# Mutating a nanobody against an ACB domain-containing protein

The target was an ACB domain-containing protein from Ditrysia.

Target sequence: MSDAEFQKVAEAVRNWKTRPSDNENLAMYSLYKQATIGDVNISAPGLTDVVASAKFKAWSDRKGISKDDAKKQYIDLAAQLSPKYA

Starting nanobody, numbered sequentially along the chain: QVQLQESGGGLVQPGGSLRLSCAASGSIGRIVLVGWYRQTPGNQRELVATITGRGRTDYADSLKGRFTISRENAENTVYLQMNSLKPEDTAIYYCKYDLESPGFFDKIYWGQGTQVTVSS

In silico complex, binder last:
Amino acid sequence: MSDAEFQKVAEAVRNWKTRPSDNENLAMYSLYKQATIGDVNISAPGLTDVVASAKFKAWSDRKGISKDDAKKQYIDLAAQLSPKYA
Amino acid sequence: QVQLQESGGGLVQPGGSLRLSCAASGSIGRIVLVGWYRQTPGNQRELVATITGRGRTDYADSLKGRFTISRENAENTVYLQMNSLKPEDTAIYYCKYDLESPGFFDKIYWGQGTQVTVSS
């Protein structure tokens, strides 16, 4: 999967006119982190930080997905959401 | 506010070396990832190398052993050492900082770009 296409799509997502739901944002966030960094590399945050905990869980659930596969999945998800939010 | 300043580009003969710098200033916060990208006219930006906040590096396969990304912690500066330069390395080189954010998207900053030209 082309890294150039991934970068173009990621930039487009950040410029969407309408904000996706929290769950959709978590899906995009986690795929972006897996695509750029790979497996989660931070410690679990405190459970009282609800947003940080949700982000950590979402990224952790992507563990084992290669960077290339995560880029492909990110592009596919963005294409599914684009009609609603672009 | 964060500002990025690239430097170190220029004209070099094939086989030569250049060291690019990207200095970040302002309210940097926690760095998640820094990357070097390059772009030729009529083409999309391509990833060259990344370094995480913890210092793990990754490189584009086509650049094996020729380029090294490194980071100077005290100065918030990231370097790209480019050796054995070839004409196909001619491009505008951009740095990109991904910074930690409480929201769902890291804050992303791009540099202005620095030209590297490899020609005899």

Every structure and binding outcome below was computed by a model, and none was measured.

## Glutamine in place of Phe105

The binder's Phe105, in CDR3, lay against target Val13, Arg14 and Asn25. Glutamine was predicted to be neutral and was not kept. Of these partners it retained only Arg14, and binder Phe104 lost target Asp22, so the ring at 105 appeared dispensable.

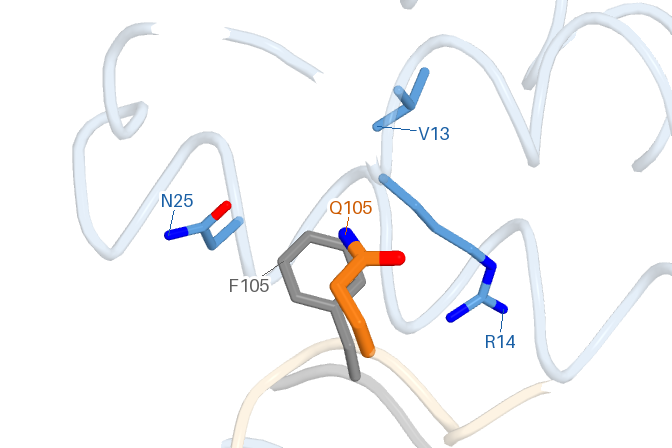
Glutamine (orange) in place of Phe105 (gray), with target Val13, Arg14 and Asn25 (blue). Throughout, dashed lines are the polar contacts of just the one model drawn; the discussion ignores those that don't recur across predictions.

## Asparagine in place of Leu33

Leu33 in CDR1 rested on target Thr36. The predicted effect of asparagine was strongly negative, and no reliable pose emerged. A polar amide was probably a poor substitute for leucine's hydrophobic surface.

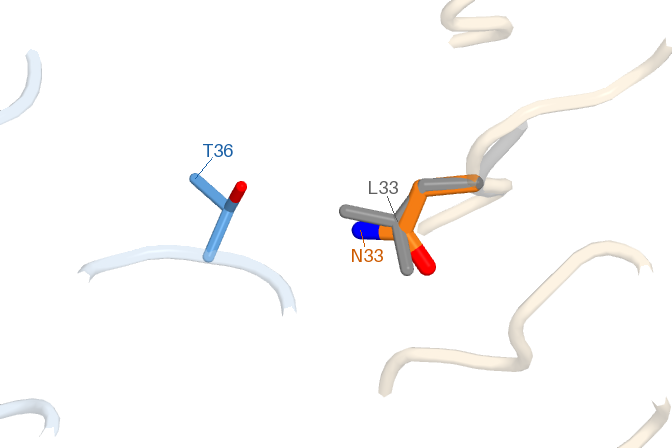
Asparagine in place of Leu33, overlaid on the parent's pose by target Thr36.

## Tyrosine in place of Asp58, glutamate in place of Ile108

Asp58 in CDR2 formed a salt bridge with target Lys67, while Ile108 in CDR3 leaned on target Arg14. The model judged this design far less likely to bind and could not place it confidently. Losing either the charge pair or the nonpolar contact may have been responsible.

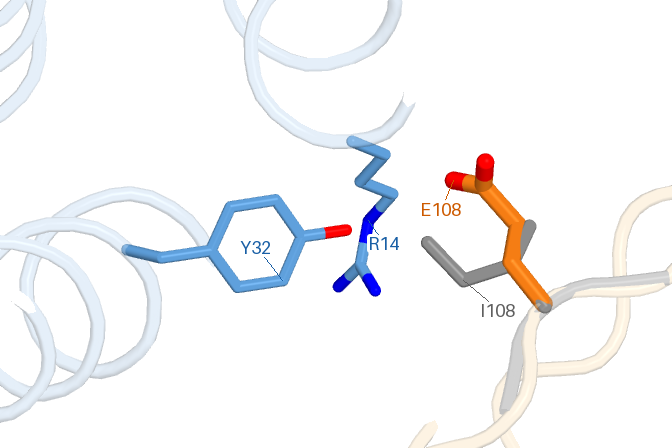
Glutamate in place of Ile108, overlaid on the parent's pose by target Arg14 and Tyr32.

## Histidine in place of Phe104

Phe104 in CDR3 nestled among target Asp22, Asn25, Leu26 and Lys55. Histidine was predicted to destabilize the complex severely, leaving the pose uncertain. Its smaller, more polar ring presumably filled this site poorly.

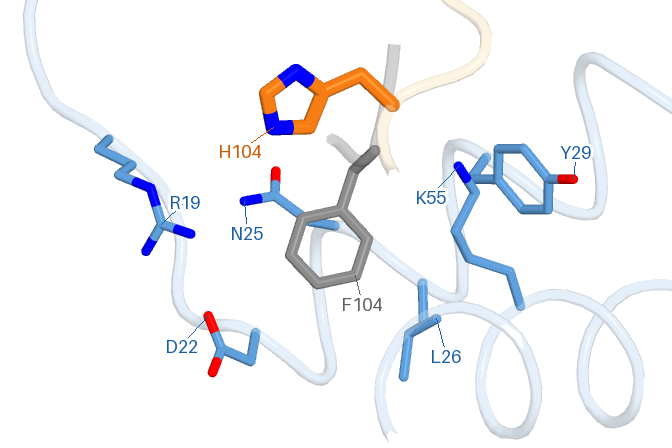
Histidine in place of Phe104, overlaid on the parent's pose by target Asp22, Asn25, Leu26 and Lys55.

## Glutamate in place of Asp98, serine in place of Pro102

In CDR3, Asp98 hydrogen-bonded to target Tyr32, and Pro102 grazed target Val51 and Lys55. The design was predicted to bind better and became the parent.

Glu98 kept the hydrogen bond and also packed against Tyr32, while Ser102 brushed only Val51. Binder Phe105 traded target Arg14 for Tyr29, binder Ser101 lost its backbone bond to target Lys55, and binder Arg56 came near the like-charged target Lys67. Glutamate's reach or serine's flexibility may have helped, but neither was tested alone.

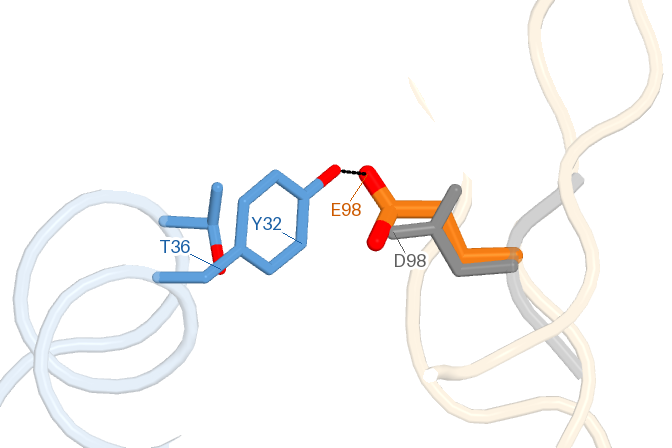
Glutamate in place of Asp98, with target Tyr32 and Thr36.

## Glycine in place of Asp106

Asp106 in CDR3 made a salt bridge with target Lys33. Glycine was computed to be highly unfavorable and gave no dependable pose. Removing the carboxylate probably cost the loop an electrostatic anchor.

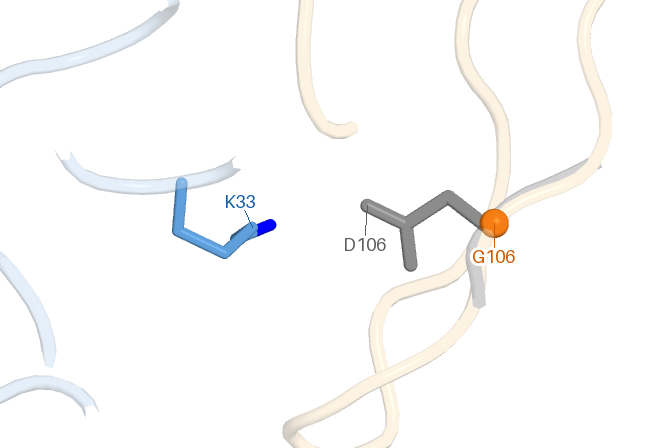
Glycine in place of Asp106, overlaid on the parent's pose by target Lys33.

## Tyrosine in place of Phe104

The parent's Phe104 still contacted target Asp22, Asn25, Leu26 and Lys55. Tyrosine left predicted binding about level, and the parent stayed. It kept those contacts, hydrogen-bonded to Asp22 and reached target Val51, while binder Ser101 regained its bond to Lys55. The shared six-membered ring seemed to matter more than the added hydroxyl.

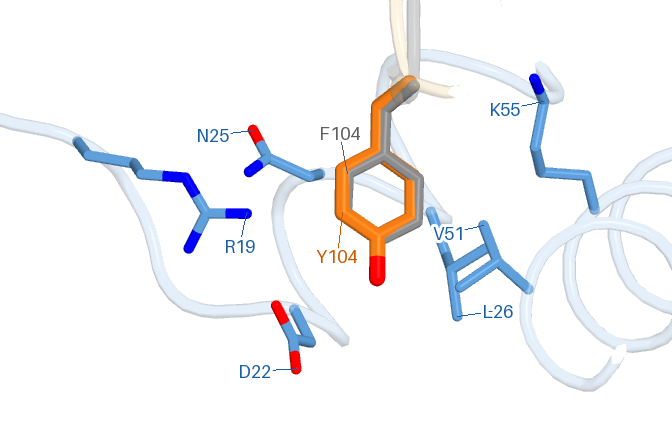
Tyrosine in place of Phe104, with target Asp22, Asn25, Leu26, Val51 and Lys55.

## Glutamine in place of Phe105, with Glu98 and Ser102 present

The binder's Phe105 now sat against target Asn25, Met28 and Tyr29. This time glutamine was predicted to stabilize the complex, and it was carried forward. Gln105 packed against target Arg14, and binder Ser101 recovered its backbone bond to target Lys55. Because the same mutation had been neutral earlier, its value apparently depended on the changes at 98 and 102, which may have repositioned the loop.

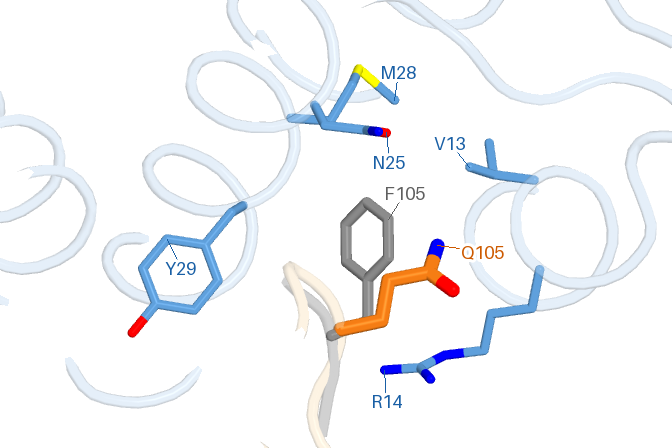
Glutamine in place of Phe105, with target Arg14, Asn25, Met28 and Tyr29.

## Leucine in place of Arg56

Arg56 in CDR2 hydrogen-bonded to the backbone of target Ile37 but lay near the positive target Lys67. Leucine had little computed effect and was not retained. It made no lasting contact, and binder Lys96 lost its bond to target Tyr32. Relief of charge repulsion may have offset the lost bonds.

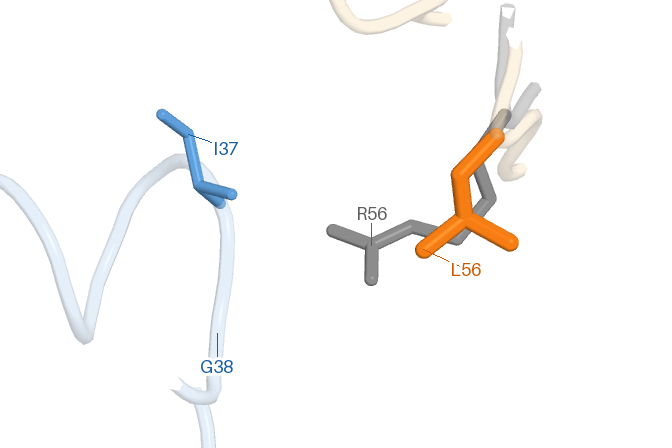
Leucine in place of Arg56, with target Ile37 and Gly38.

## Lysine in place of Glu98, methionine in place of Gln105

The binder's Glu98 bonded to and lay against target Tyr32, and its Gln105 touched target Arg14. The design was predicted to bind far worse, with no trustworthy pose. Reversing the charge near target Lys33 was a plausible cause, although methionine's share could not be separated.

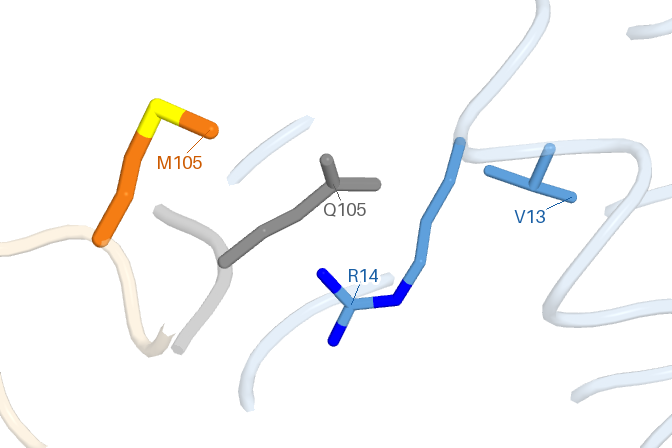
Methionine in place of Gln105, overlaid on the parent's pose by target Val13 and Arg14.

## Arginine in place of Gly103

Gly103 in CDR3 hydrogen-bonded through its backbone to target Lys55. Arginine had a negative predicted effect. The bond survived, so the contacts did not explain the decline. The loop may prefer glycine's flexibility, or target Arg19 and Lys55 may repel the added charge.

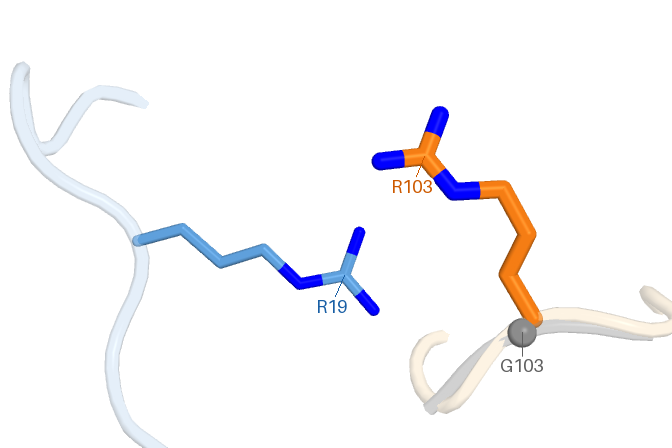
Arginine in place of Gly103, with target Arg19.

## Alanine in place of Val32

Val32 in CDR1 made only glancing contact with target Lys33 and Ile37. Alanine was computed to be favorable, and this design became the parent. Ala32 touched the same residues just as lightly, while binder Phe104 gained target Val51. The smaller side chain perhaps let the loops settle more closely onto the target.

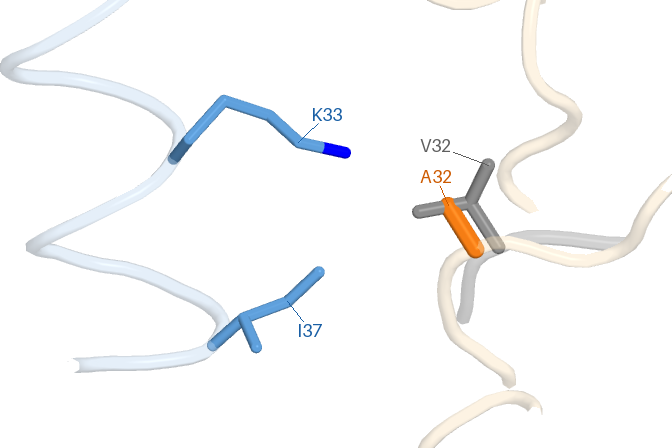
Alanine in place of Val32, with target Lys33 and Ile37.

## Isoleucine in place of Leu33

The parent's Leu33 covered target Thr36 and Ile37. By the model, the isoleucine design was about equally likely to bind, so leucine stayed. Ile33 held only Ile37, and binder Phe104 lost target Asp22. Given the asparagine result, hydrophobicity seemed more important here than exact shape.

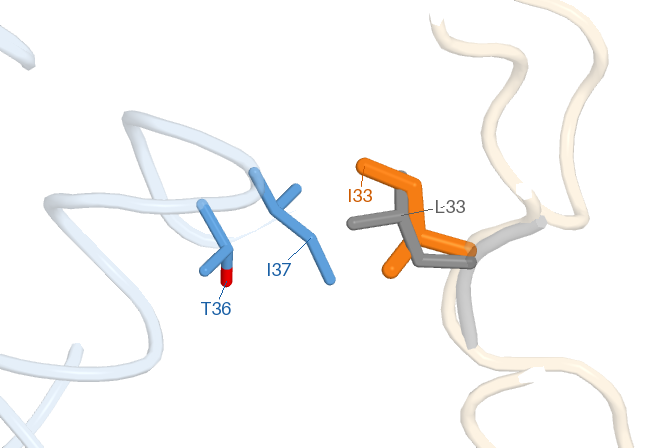
Isoleucine in place of Leu33, with target Thr36 and Ile37.

## Tyrosine in place of Asp106

The binder's Asp106 paired with target Lys33 and bonded through its backbone to target Arg14. Tyrosine was predicted to destabilize the complex greatly, and the pose was unresolved. Neither a large ring nor glycine could stand in for aspartate, which suggested a need for its charge.

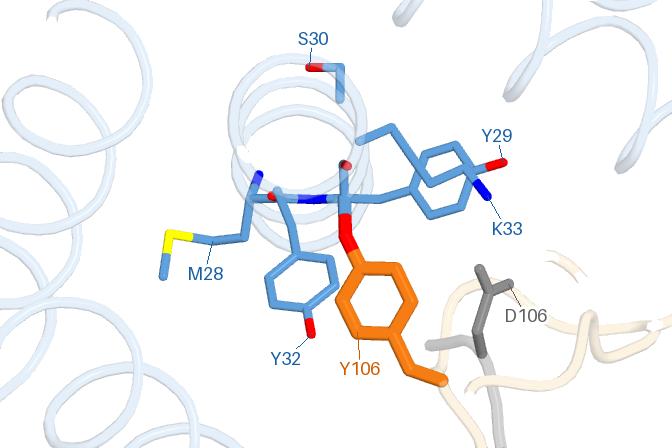
Tyrosine in place of Asp106, overlaid on the parent's pose by target Tyr29, Tyr32 and Lys33.

## Alanine in place of Lys107

Lys107 in CDR3 had no consistent partner on the target. Predicted binding was essentially unchanged with alanine, which was not adopted. Ala107 found no partner either, so this side chain probably lay outside the interface.

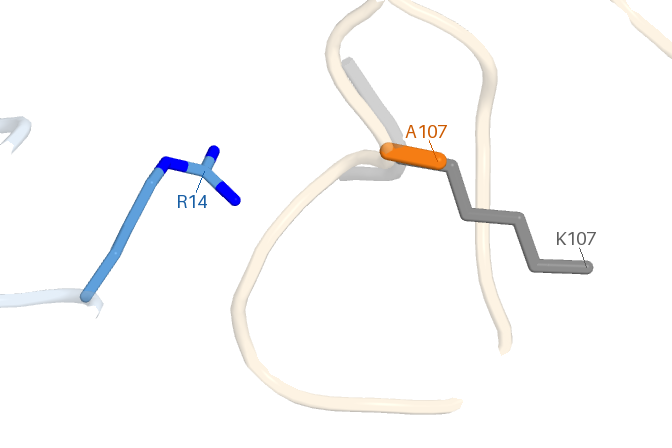
Alanine in place of Lys107, with target Arg14.

## Isoleucine in place of Ala32

The binder's Ala32 skimmed target Lys33 and Ile37. With isoleucine, the predicted effect was sharply negative. Those light contacts persisted, but binder Phe104 lost target Val51. The order of alanine, valine, then isoleucine suggested that bulk here interfered indirectly with the fit.

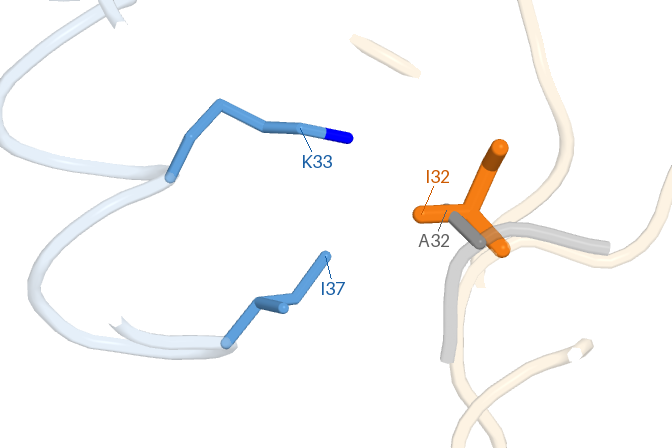
Isoleucine in place of Ala32, with target Lys33 and Ile37.

## Isoleucine in place of Leu33, alanine in place of Lys107

In the parent, Leu33 met target Thr36 and Ile37, while binder Lys107 lacked a stable contact. The pair was computed to be neutral, as each mutation had been alone, and was set aside. Ile33 again kept only Ile37 and Ala107 stayed unengaged, with no sign of cooperation.

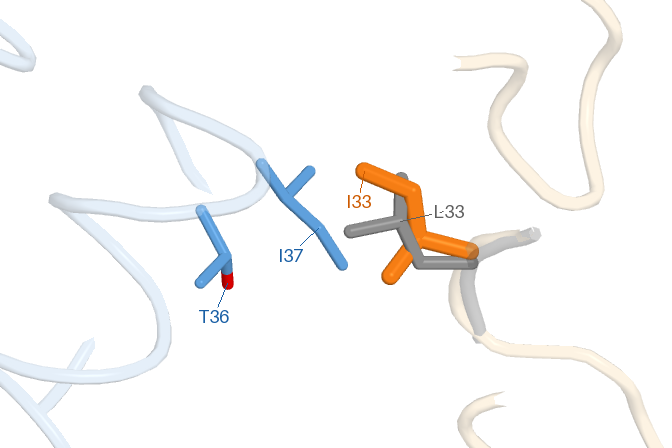
Isoleucine in place of Leu33, with target Thr36 and Ile37.

## Threonine in place of Ser102

Ser102 in CDR3 lightly touched target Val51 and Lys55. Threonine made no appreciable difference to predicted binding, and serine remained. The contacts stayed faint, so the extra methyl group apparently found little to engage.

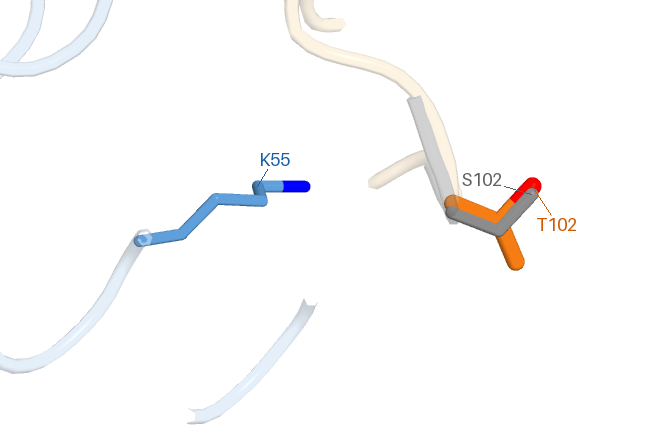
Threonine in place of Ser102, with target Lys55.

## The final design

The best design carried alanine in place of Val32, glutamate in place of Asp98, serine in place of Pro102 and glutamine in place of Phe105. It was predicted to bind far better than the starting nanobody, with a confidently modelled interface.

Final sequence: QVQLQESGGGLVQPGGSLRLSCAASGSIGRIALVGWYRQTPGNQRELVATITGRGRTDYADSLKGRFTISRENAENTVYLQMNSLKPEDTAIYYCKYELESSGFQDKIYWGQGTQVTVSS

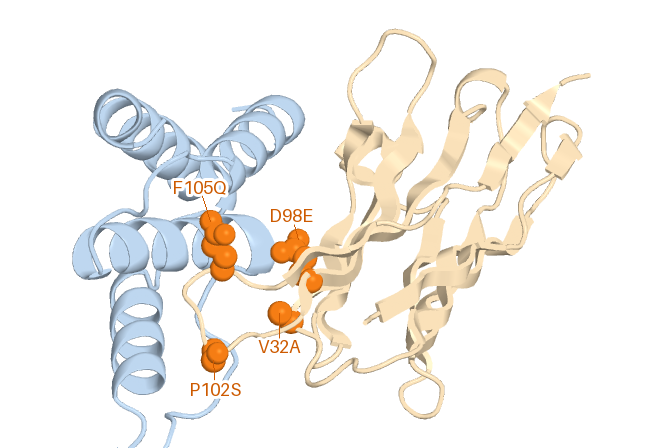
The final complex, with the target pale blue, the binder pale orange and the mutated side chains as orange spheres.

## What the predictions favored

CDR3 carried most of the modelled interface. The predictions favored phenylalanine or tyrosine at binder position 104, against target Asp22, Asn25, Leu26, Val51 and Lys55, and aspartate at 106, opposite target Lys33. Glutamate at 98, on target Tyr32, was favored jointly with serine at 102, and in that setting so was glutamine at 105, beside target Arg14. In CDR1, they favored a small residue at 32 and an aliphatic one at 33, against target Ile37.

The final design also kept binder Asp58 on target Lys67 and binder Ile108 on target Arg14, which were costly to replace together. Binder Tyr37, Gln44, Leu47, Arg54 and Lys96 made contacts but were never varied, while positions 56, 102 and 107 tolerated the single mutations tried.

The predictions argued against bulk at binder position 32, a polar amide at 33, arginine at 103, histidine at 104, loss of the acid at 106 and, less certainly, a positive charge at 98.